# Mutating a nanobody against the PH domain of mouse RalGPS2

The target, the PH domain of Ras-specific guanine nucleotide-releasing factor RalGPS2: AVTIQGVLRRKTLLKEGKKPTVASWTKYWAALCGTQLFYYAAKSLKATERKHFKSTSNKNVSVVGWMVMMADDPEHPDLFLLTDSEKGNSYKFQAGSRMNAMLWFKHLSAACQ

The starting binder, a 120-residue nanobody: EVQLVESGGGLVQPGGSLTLSCAASGFTFRTLVDAWYRQAPGKKRELVAGIASNGVARYDDSVKGRFTISRDNAKNSVYLQMNSLRAEDTAVYYCARWIVDRGDGAAIVWGQGTLVTVSS

This is the structural model for those sequences.
């Protein structure tokens, strides 16, 4: 059963302990089911534009043991952070509104336990 | 440049306790996570405990209930209280700090490690 789902934009801050070569925002339809976070290619106007298409197949990851934090950025109140300290990955997420970010924070906090 | 220095390691009997300290120096624009990792001979480095900037702590299942991570922001220091030590806890312990620079870049800074030996 899906706990929460919706559009999220993600930026990778660290990948396996290292800065990624290119760090840009990628739009996903994300779904949290139990402790599994799923990413799907988001429906958008960009998905219909051939030159900017960046397809992501369905993929999922367990968030058990990860840490979630509100970003506490007054200029962008819809940001939260998700960090996997074991593999060395860290991500910034944009949820579109502060309410959505707080809902994702609440449910991810429970799932990361 | 951020530097981390661990201390407090040593030889201890099974069932004993130790407190590890990690003193940080240098400028950090923003810290995301402070963590302790350990590496036993012939094994890969593994996460022991982490504490996020908002104070939330997480532990590996093998140490839950026995180890406690804490942070003292005034001293820019991170601690690992280790109780009920077992031979399996023998390892070099490293502190690590996950930082973000002003340009939204991120890095992990590592200490040099402190040895903990648990033996009868």
């Amino acid at each position: 059963a899906v706990t929460i789902q919706g559009v999220l934009r993600r930026k990778t801050l660290l990948k396996e302990g290292k800065k990624p070569t290119v760090a840009s925002w990628t739009k996903y339809w994300a779904a949290l089911c139990g402790t599994q976070l799923f990413y799907y290619a988001a429906k958008s106007l960009k998905a219909t534009e051939r030159k900017h298409f960046k397809s992501t197949s369905n993929k999922n990851v367990s968030v058990v043991g990860w840490m979630v934090m509100m970003a506490d950025d007054p200029e962008h109140p819809d940001l939260f952070l998700l960090t996997d300290s074991e593999k060395g990955n860290s991500y910034k997420f944009q949820a579109g509104s502060r309410m959505n970010a707080m809902l994702w924070f609440k449910h991810l906090s429970a799932a990361c336990q | 440049e951020v530097q981390l220095v661990e201390s407090g390691g040593g030889l201890v009997q099974p069932g004993g306790s130790l407190t590890l300290s990690c003193a940080a120096s240098g400028f950090t624009f923003r810290t995301l996570v402070d963590a302790w990792y350990r590496q036993a001979p012939g094994k890969k480095r593994e996460l022991v405990a982490g504490i996020a900037s908002n104070g939330v702590a997480r532990y590996d299942d093998s140490v839950k209930g026995r180890f406690t991570i804490s942070r003292d922001n005034a001293k820019n220091s991170v601690y690992l209280q280790m109780n009920s030590l077992r031979a399996e806890d023998t390892a070099v312990y490293y502190c690590a700090r996950w930082i973000v620079d002003r340009g939204d870049g991120a890095a992990i800074v590592w200490g040099q490690g402190t040895l903990v030996t648990v033996s009868s």

The site lies mainly on the target's strands, where L13, L14, M67, M69 and L81 offer nonpolar surface, K11 and K92 carry positive charge, and a largely polar stretch runs from T83 to S90. In the starting binder, CDR3 places W98 against that stretch, A106 and I108 against target L14, and D104 with both lysines. Binder V33, A52 and R58 gather on target M67, while framework residues Y37 and L47 meet target S85.

All structures here are computed, so every effect on binding is a prediction and not a measurement. Each step mutates the incumbent, the best design so far. Numbering is sequential along each chain and follows no antibody scheme.

## Step 1: I51->S + A106->Y

Binder I51 in CDR2 grazes target M67, and A106 in CDR3 rests against target L13 and L14. What the pair produces is much weaker predicted binding. No reliable pose emerges. Tyrosine may be too bulky beside the leucines, or serine may deprive CDR2 of nonpolar support.

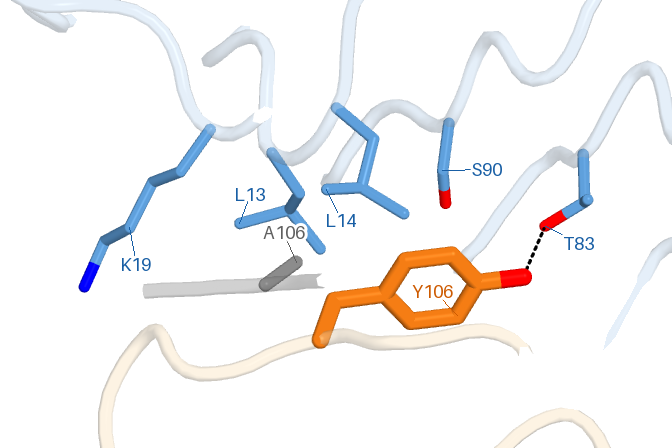
Binder A106->Y near target L13, L14 and K19, with the old side chain gray, the new one orange and target residues blue. These views use one predicted model apiece and draw its polar contacts as dashes; the text follows the consensus of the predictions, so the two can differ.

## Step 2: L32->Y + A106->G

Binder L32 in CDR1 lies against target L81, while A106 offers its methyl group to target L13 and L14. Were the binder to take on both mutations, the expected result would be a loss of binding. The variant cannot be placed with confidence. Glycine removes the methyl and may loosen the loop, though the larger residue at 32 could equally be responsible.

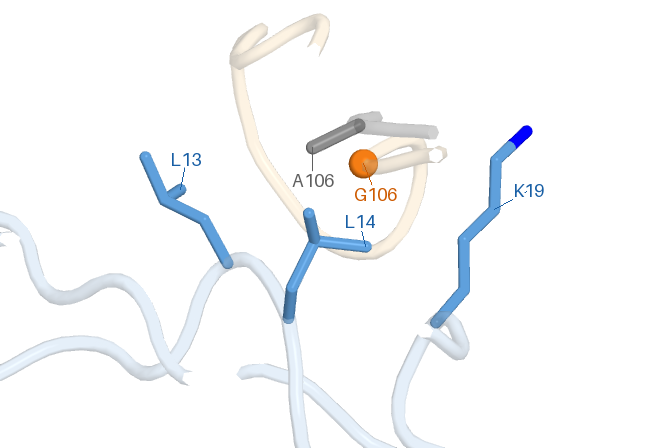
Binder A106->G, overlaid on the earlier pose, with target L13, L14 and K19.

## Step 3: A107->E

Binder A107 in CDR3 makes only glancing contact with target L14. Our calculations indicate that glutamate here strongly disfavors complex formation. No dependable geometry results. A carboxylate may be poorly suited to the edge of a leucine patch, especially on a loop that already carries acidic residues.

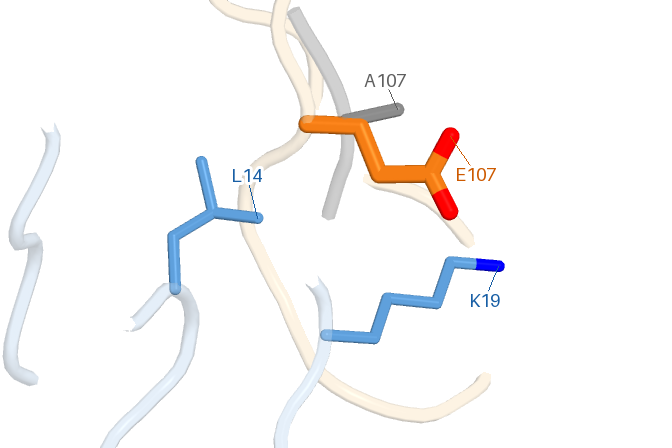
Binder A107->E, overlaid on the earlier pose, with target L14 and K19.

## Step 4: A107->L + I108->F

Both binder residues meet target L14, A107 lightly and I108 more fully. The flag on this pair is a possible large loss of affinity. The model finds no convincing arrangement. Both replacements add nonpolar bulk, which perhaps crowds the loop against target L14.

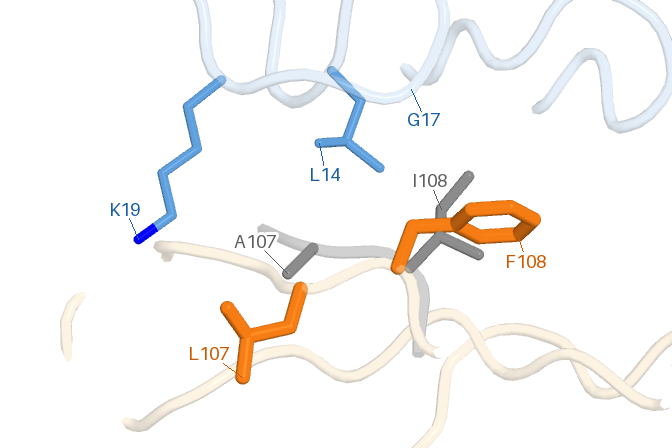
Binder A107->L + I108->F, overlaid on the earlier pose, with target L14, G17 and K19.

## Step 5: I51->L + I108->L

Binder I51 brushes target M67, and I108 sits against target L14. What the two leucines produce is far weaker modeled binding. The binder's placement becomes uncertain. Since leucine and isoleucine are isomers, branching probably matters at one or both positions.

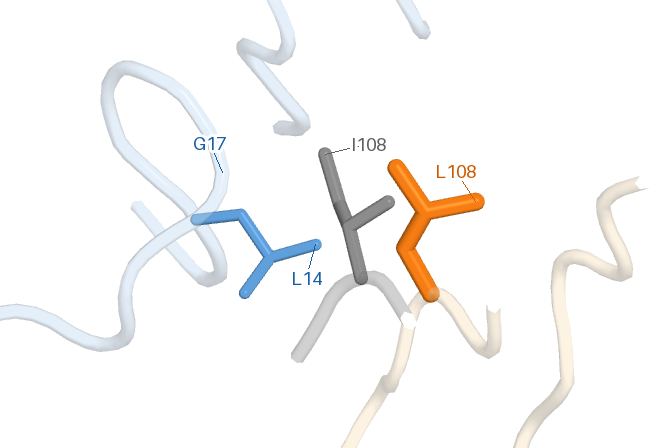
Binder I108->L with target L14 and G17.

## Step 6: R58->K + I108->M

Binder R58 in CDR2 lies along target G65 and M67, and I108 covers target L14. Were the binder to adopt this pair, predicted binding would decline. No trustworthy pose remains. Lysine keeps the charge and methionine the nonpolar character, so side-chain shape or arginine's hydrogen-bonding capacity may be what is missed.

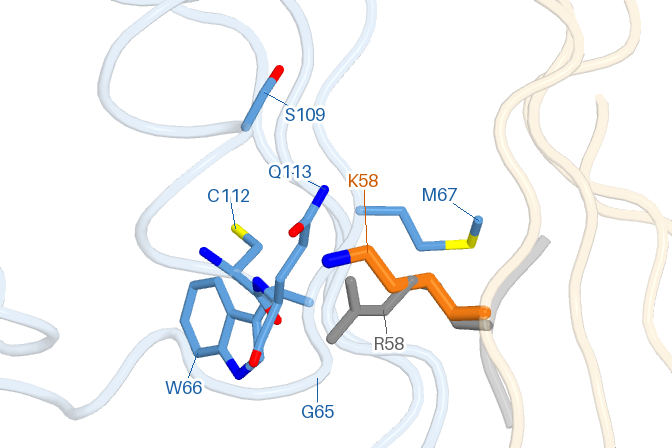
Binder R58->K with target G65, W66 and M67.

## Step 7: G103->N + A107->R

The incumbent is still the starting design, whose G103 has no persistent target contact and whose A107 skims target L14. Our calculations indicate that the pair strongly favors complex formation, and both mutations are carried forward.

N103 still lacks a steady partner and R107 still only skims the leucine, but binder D104 gains contact with target L13. The benefit may therefore come from the conformation or charge of CDR3. Neither mutation can be credited alone.

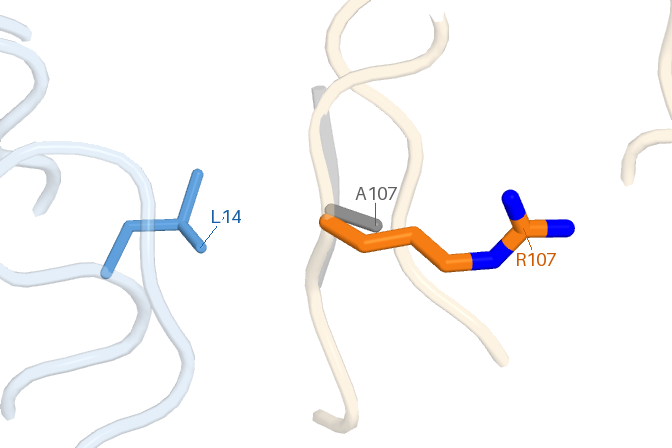
Binder A107->R with target L14.

## Step 8: T31->I + V56->T

Binder T31 in CDR1 makes no lasting contact, and V56 in CDR2 just reaches target M67. The flag here is a possible affinity gain, and the variant becomes the incumbent.

The contacts at both positions are unchanged. Binder R58, however, gains packing against target G65 and a salt bridge to target E86. One or both mutations may settle the loops in a way that positions this arginine better.

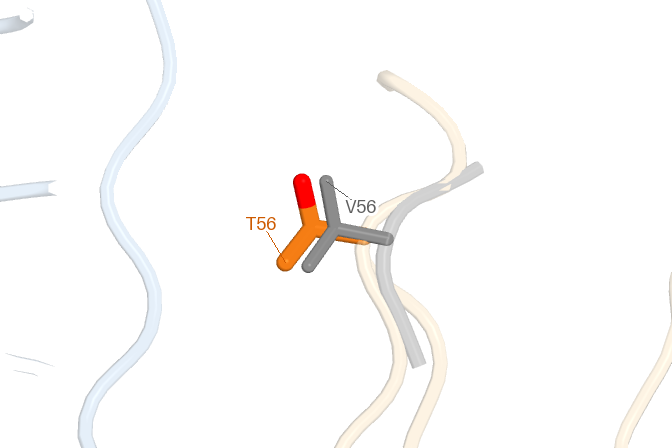
Binder V56->T, with no target residue near enough to draw.

## Step 9: R30->S

Binder R30 in CDR1 lightly touches target A71. What serine produces is weaker predicted binding, so arginine stays. S30 has no steady contact, and the salt bridge from binder R58 to target E86 also disappears. The long side chain may help to orient the whole binder from the rim of the site.

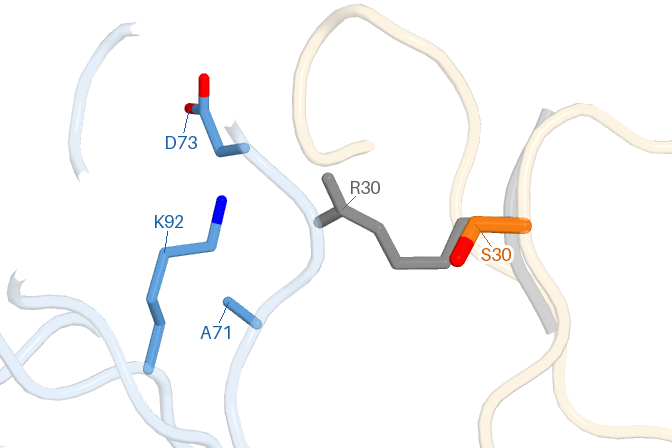
Binder R30->S with target A71, D73 and K92.

## Step 10: R107->Y

Binder R107 has only marginal contact with target L14. Were tyrosine to replace it, the computed result would be a large loss of binding. No credible pose is found, and the old contact is too slight to explain this. Together with the glutamate result, it suggests that a flexible, positive side chain suits this position.

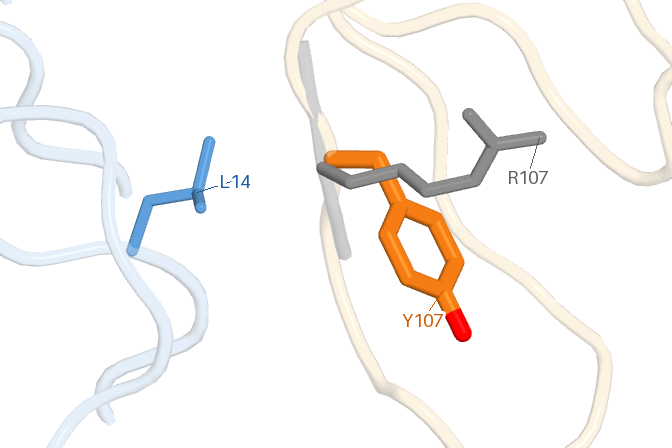
Binder R107->Y, overlaid on the earlier pose, with target L14.

## Step 11: W98->H + R107->K

Binder W98 spans target L14, T83, S85, G88 and S90, while R107 grazes target L14. Our calculations indicate that the pair strongly disfavors complex formation.

K107 keeps the light contact, but H98 retains only target S85. Binder N54 loses its packing against target M69, and binder R58 its bridge to target E86. The smaller ring is the likelier cause, although this step does not separate the two mutations.

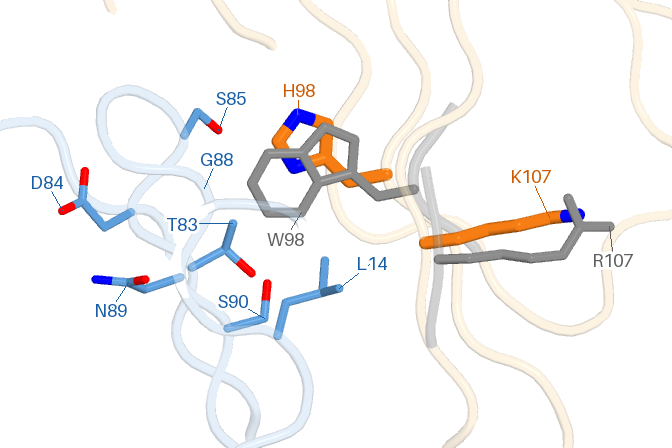
Binder W98->H + R107->K with target L14, T83, S85, G88 and S90.

## Step 12: W98->N + D104->Q

Binder W98 covers target L14 and the polar stretch. Binder D104 lies against target K11 and L13 and forms salt bridges with target K11 and K92. This pair is flagged for a possible steep fall in affinity. The complex has no well-defined pose, plausibly because a broad ring and a complementary charge are removed together.

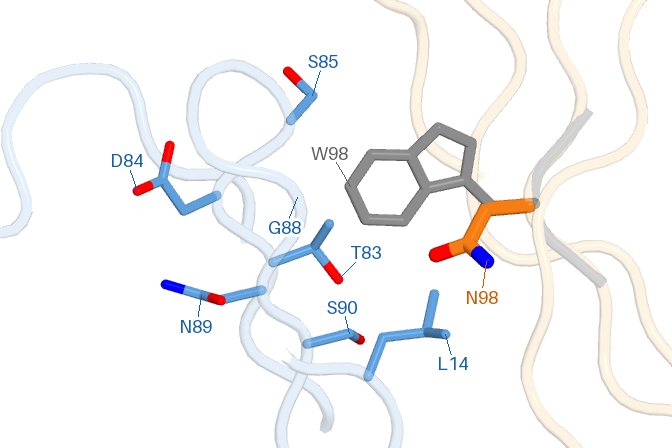
Binder W98->N, overlaid on the earlier pose, with target L14, T83, S85 and S90.

## Step 13: R30->D

This mutation reverses the charge of binder R30, which brushes target A71. What it produces is much weaker modeled binding, with no reliable placement. Aspartate may be repelled by nearby target D72 and D73, which would fit the milder penalty for neutral serine.

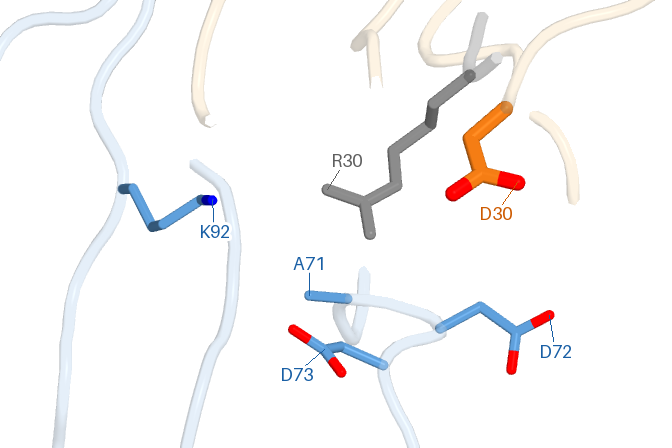
Binder R30->D with target A71, D72, D73 and K92.

## Step 14: W98->H

Binder W98, which contacts target L14, T83, S85, G88 and S90, now changes alone. Were the binder to take on histidine, predicted binding would drop sharply.

H98 again keeps only target S85. Binder N54 loses a hydrogen bond to the backbone of target V68, binder R58 leaves target G65 and E86 for Q113, and binder L32 picks up target M69. Histidine thus does harm without the lysine of step 11, and the indole appears to hold even distant contacts in register.

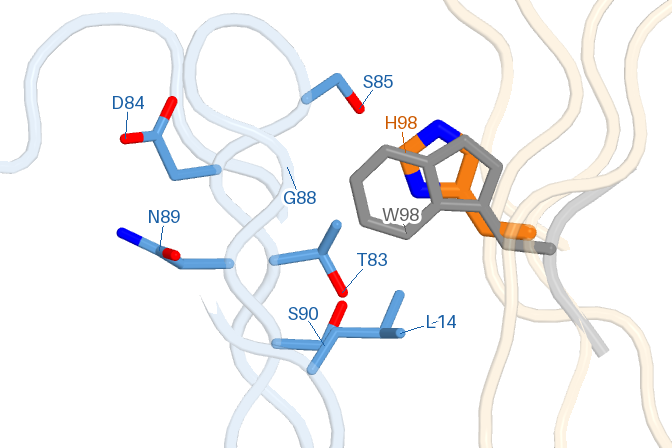
Binder W98->H with target L14, T83, S85, G88 and S90.

## Step 15: S53->R + W98->F

Binder S53 in CDR2 just reaches target M69, and W98 lies across target L14 and the polar stretch. Our calculations indicate that these mutations heavily disfavor complex formation. No pose is secure. Phenylalanine may be too small to stand in for the indole, but arginine near target M69 could also interfere.

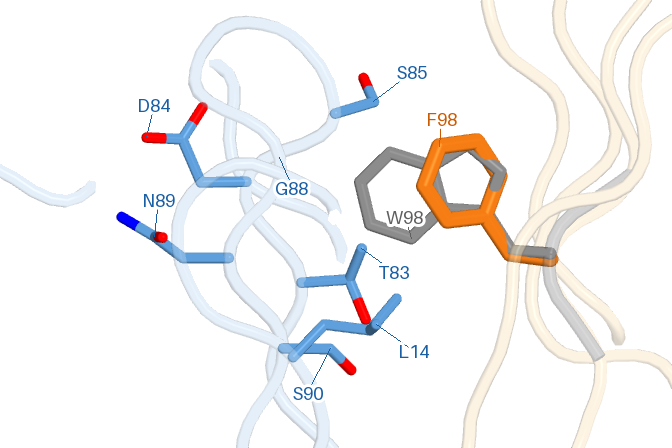
Binder W98->F, overlaid on the earlier pose, with target L14, T83, S85 and S90.

## Step 16: A57->I

Binder A57 in CDR2 has no consistent contact with the target. The flag on isoleucine is a possible gain in affinity, and the mutation joins the incumbent. I57 lightly touches target M67. That small nonpolar contact may help, and a beta-branched side chain may also steady the backbone next to binder R58.

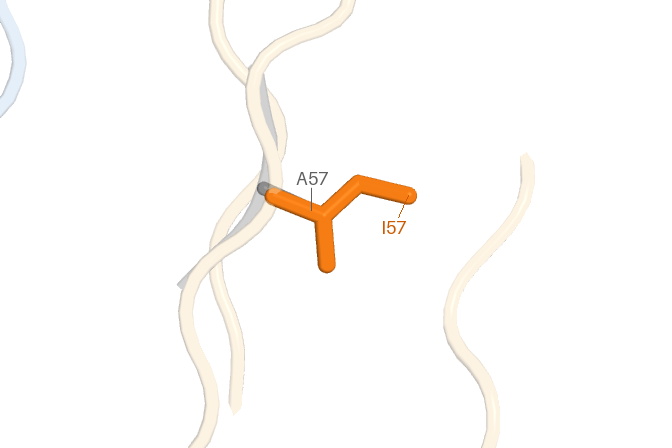
Binder A57->I, with no target residue near enough to draw.

## Step 17: R58->T + W98->G

Binder R58 now rests on target G65, hydrogen-bonds to its backbone and pairs with target E86. Binder W98 keeps its broad footprint around target T83 and S85. What the pair produces is far weaker predicted binding. The model cannot settle on a pose, probably because threonine lacks arginine's reach and charge while glycine leaves the indole's space empty.

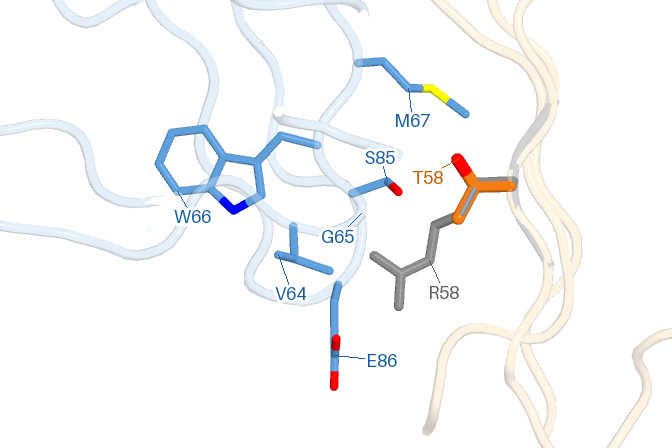
Binder R58->T, overlaid on the earlier pose, with target G65, M67 and E86.

## Step 18: N54->I + G105->S

Binder N54 hydrogen-bonds to the backbone of target V68 and lies against target M69, whereas binder G105 has no steady partner. Were both to change, the expected result would be a large loss of binding.

I54 contacts target M69 and F105, and binder S105 grazes target K19. The bond to target V68 is gone, as are the incumbent's hydrogen bonds from R30 to the backbone of target M70 and A71. Binder D104 also loses its packing against target K11. Added nonpolar contact seems a poor exchange for these bonds, though replacing glycine may also distort CDR3.

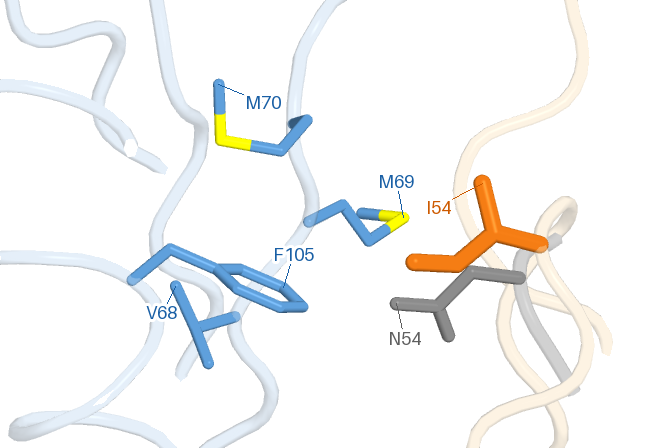
Binder N54->I with target V68, M69, M70 and F105.

## Step 19: V33->W + W98->E

Binder V33 in CDR1 sits against target M67, and W98 spans target L14, T83, S85, G88 and S90. Our calculations indicate that the pair disfavors complex formation, and the incumbent stands.

The pose shifts. W33 covers target M67, M69 and T83, and E98 hydrogen-bonds to target T83 and S90. Binder L32 gains target L81, and binder Y37 gains packing and a hydrogen bond at target S85, but binder R30 loses its hold on target M70 and A71. The new tryptophan may partly compensate for the old one.

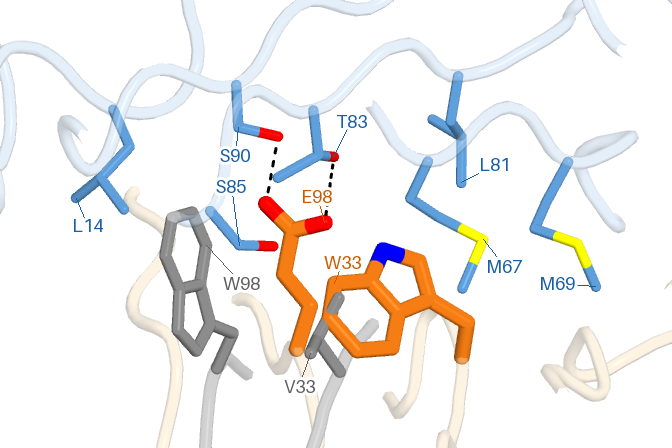
Binder V33->W + W98->E with target M67, M69, T83 and S90.

## The resulting design

The best design is the incumbent from step 16. It carries T31->I + V56->T + A57->I + G103->N + A107->R, has a confidently modeled interface, and is predicted to bind far better than the start.

Its sequence: EVQLVESGGGLVQPGGSLTLSCAASGFTFRILVDAWYRQAPGKKRELVAGIASNGTIRYDDSVKGRFTISRDNAKNSVYLQMNSLRAEDTAVYYCARWIVDRNDGARIVWGQGTLVTVSS

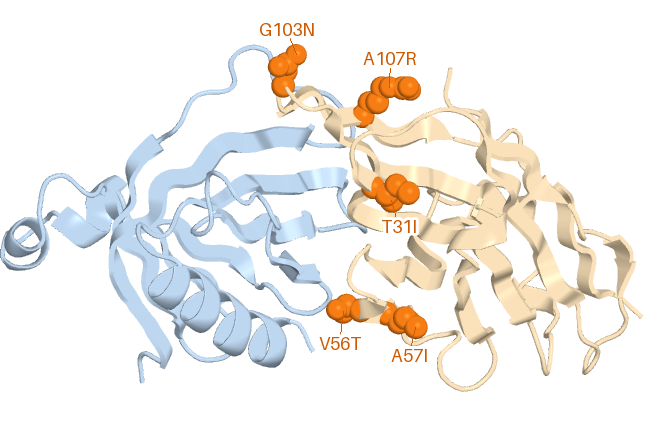
The whole final complex, with the target pale blue, the binder pale orange and side chains that differ from the start as orange spheres.

## What this target wants from a binder

The predictions favor tryptophan at binder position 98, spread across target L14, T83, S85, G88 and S90. Around it, the preferred CDR3 keeps an acidic D104 for target K11 and K92, a small A106 against target L13 and L14, and a branched I108 on target L14.

On the methionine side of the site, the favored design sets compact V33 and A52 against target M67 and surrounds them with polar anchors. Binder N54 bonds to the backbone of target V68, binder R30 to that of target M70 and A71, and binder R58 to that of target G65 while pairing with target E86. Framework Y37 and L47 hold target S85. Single mutations support R30, I57, W98 and R107, whereas the other preferences rest on paired mutations or contacts alone.

The predictions disfavor shrinking binder W98, placing an acid at 30 or 107, and combinations that disturb 106 and 108 or remove the polar anchors, even when the substitutions look conservative. They favor keeping the central contacts and varying nearby positions with little or no target contact, where every predicted gain in this case arises.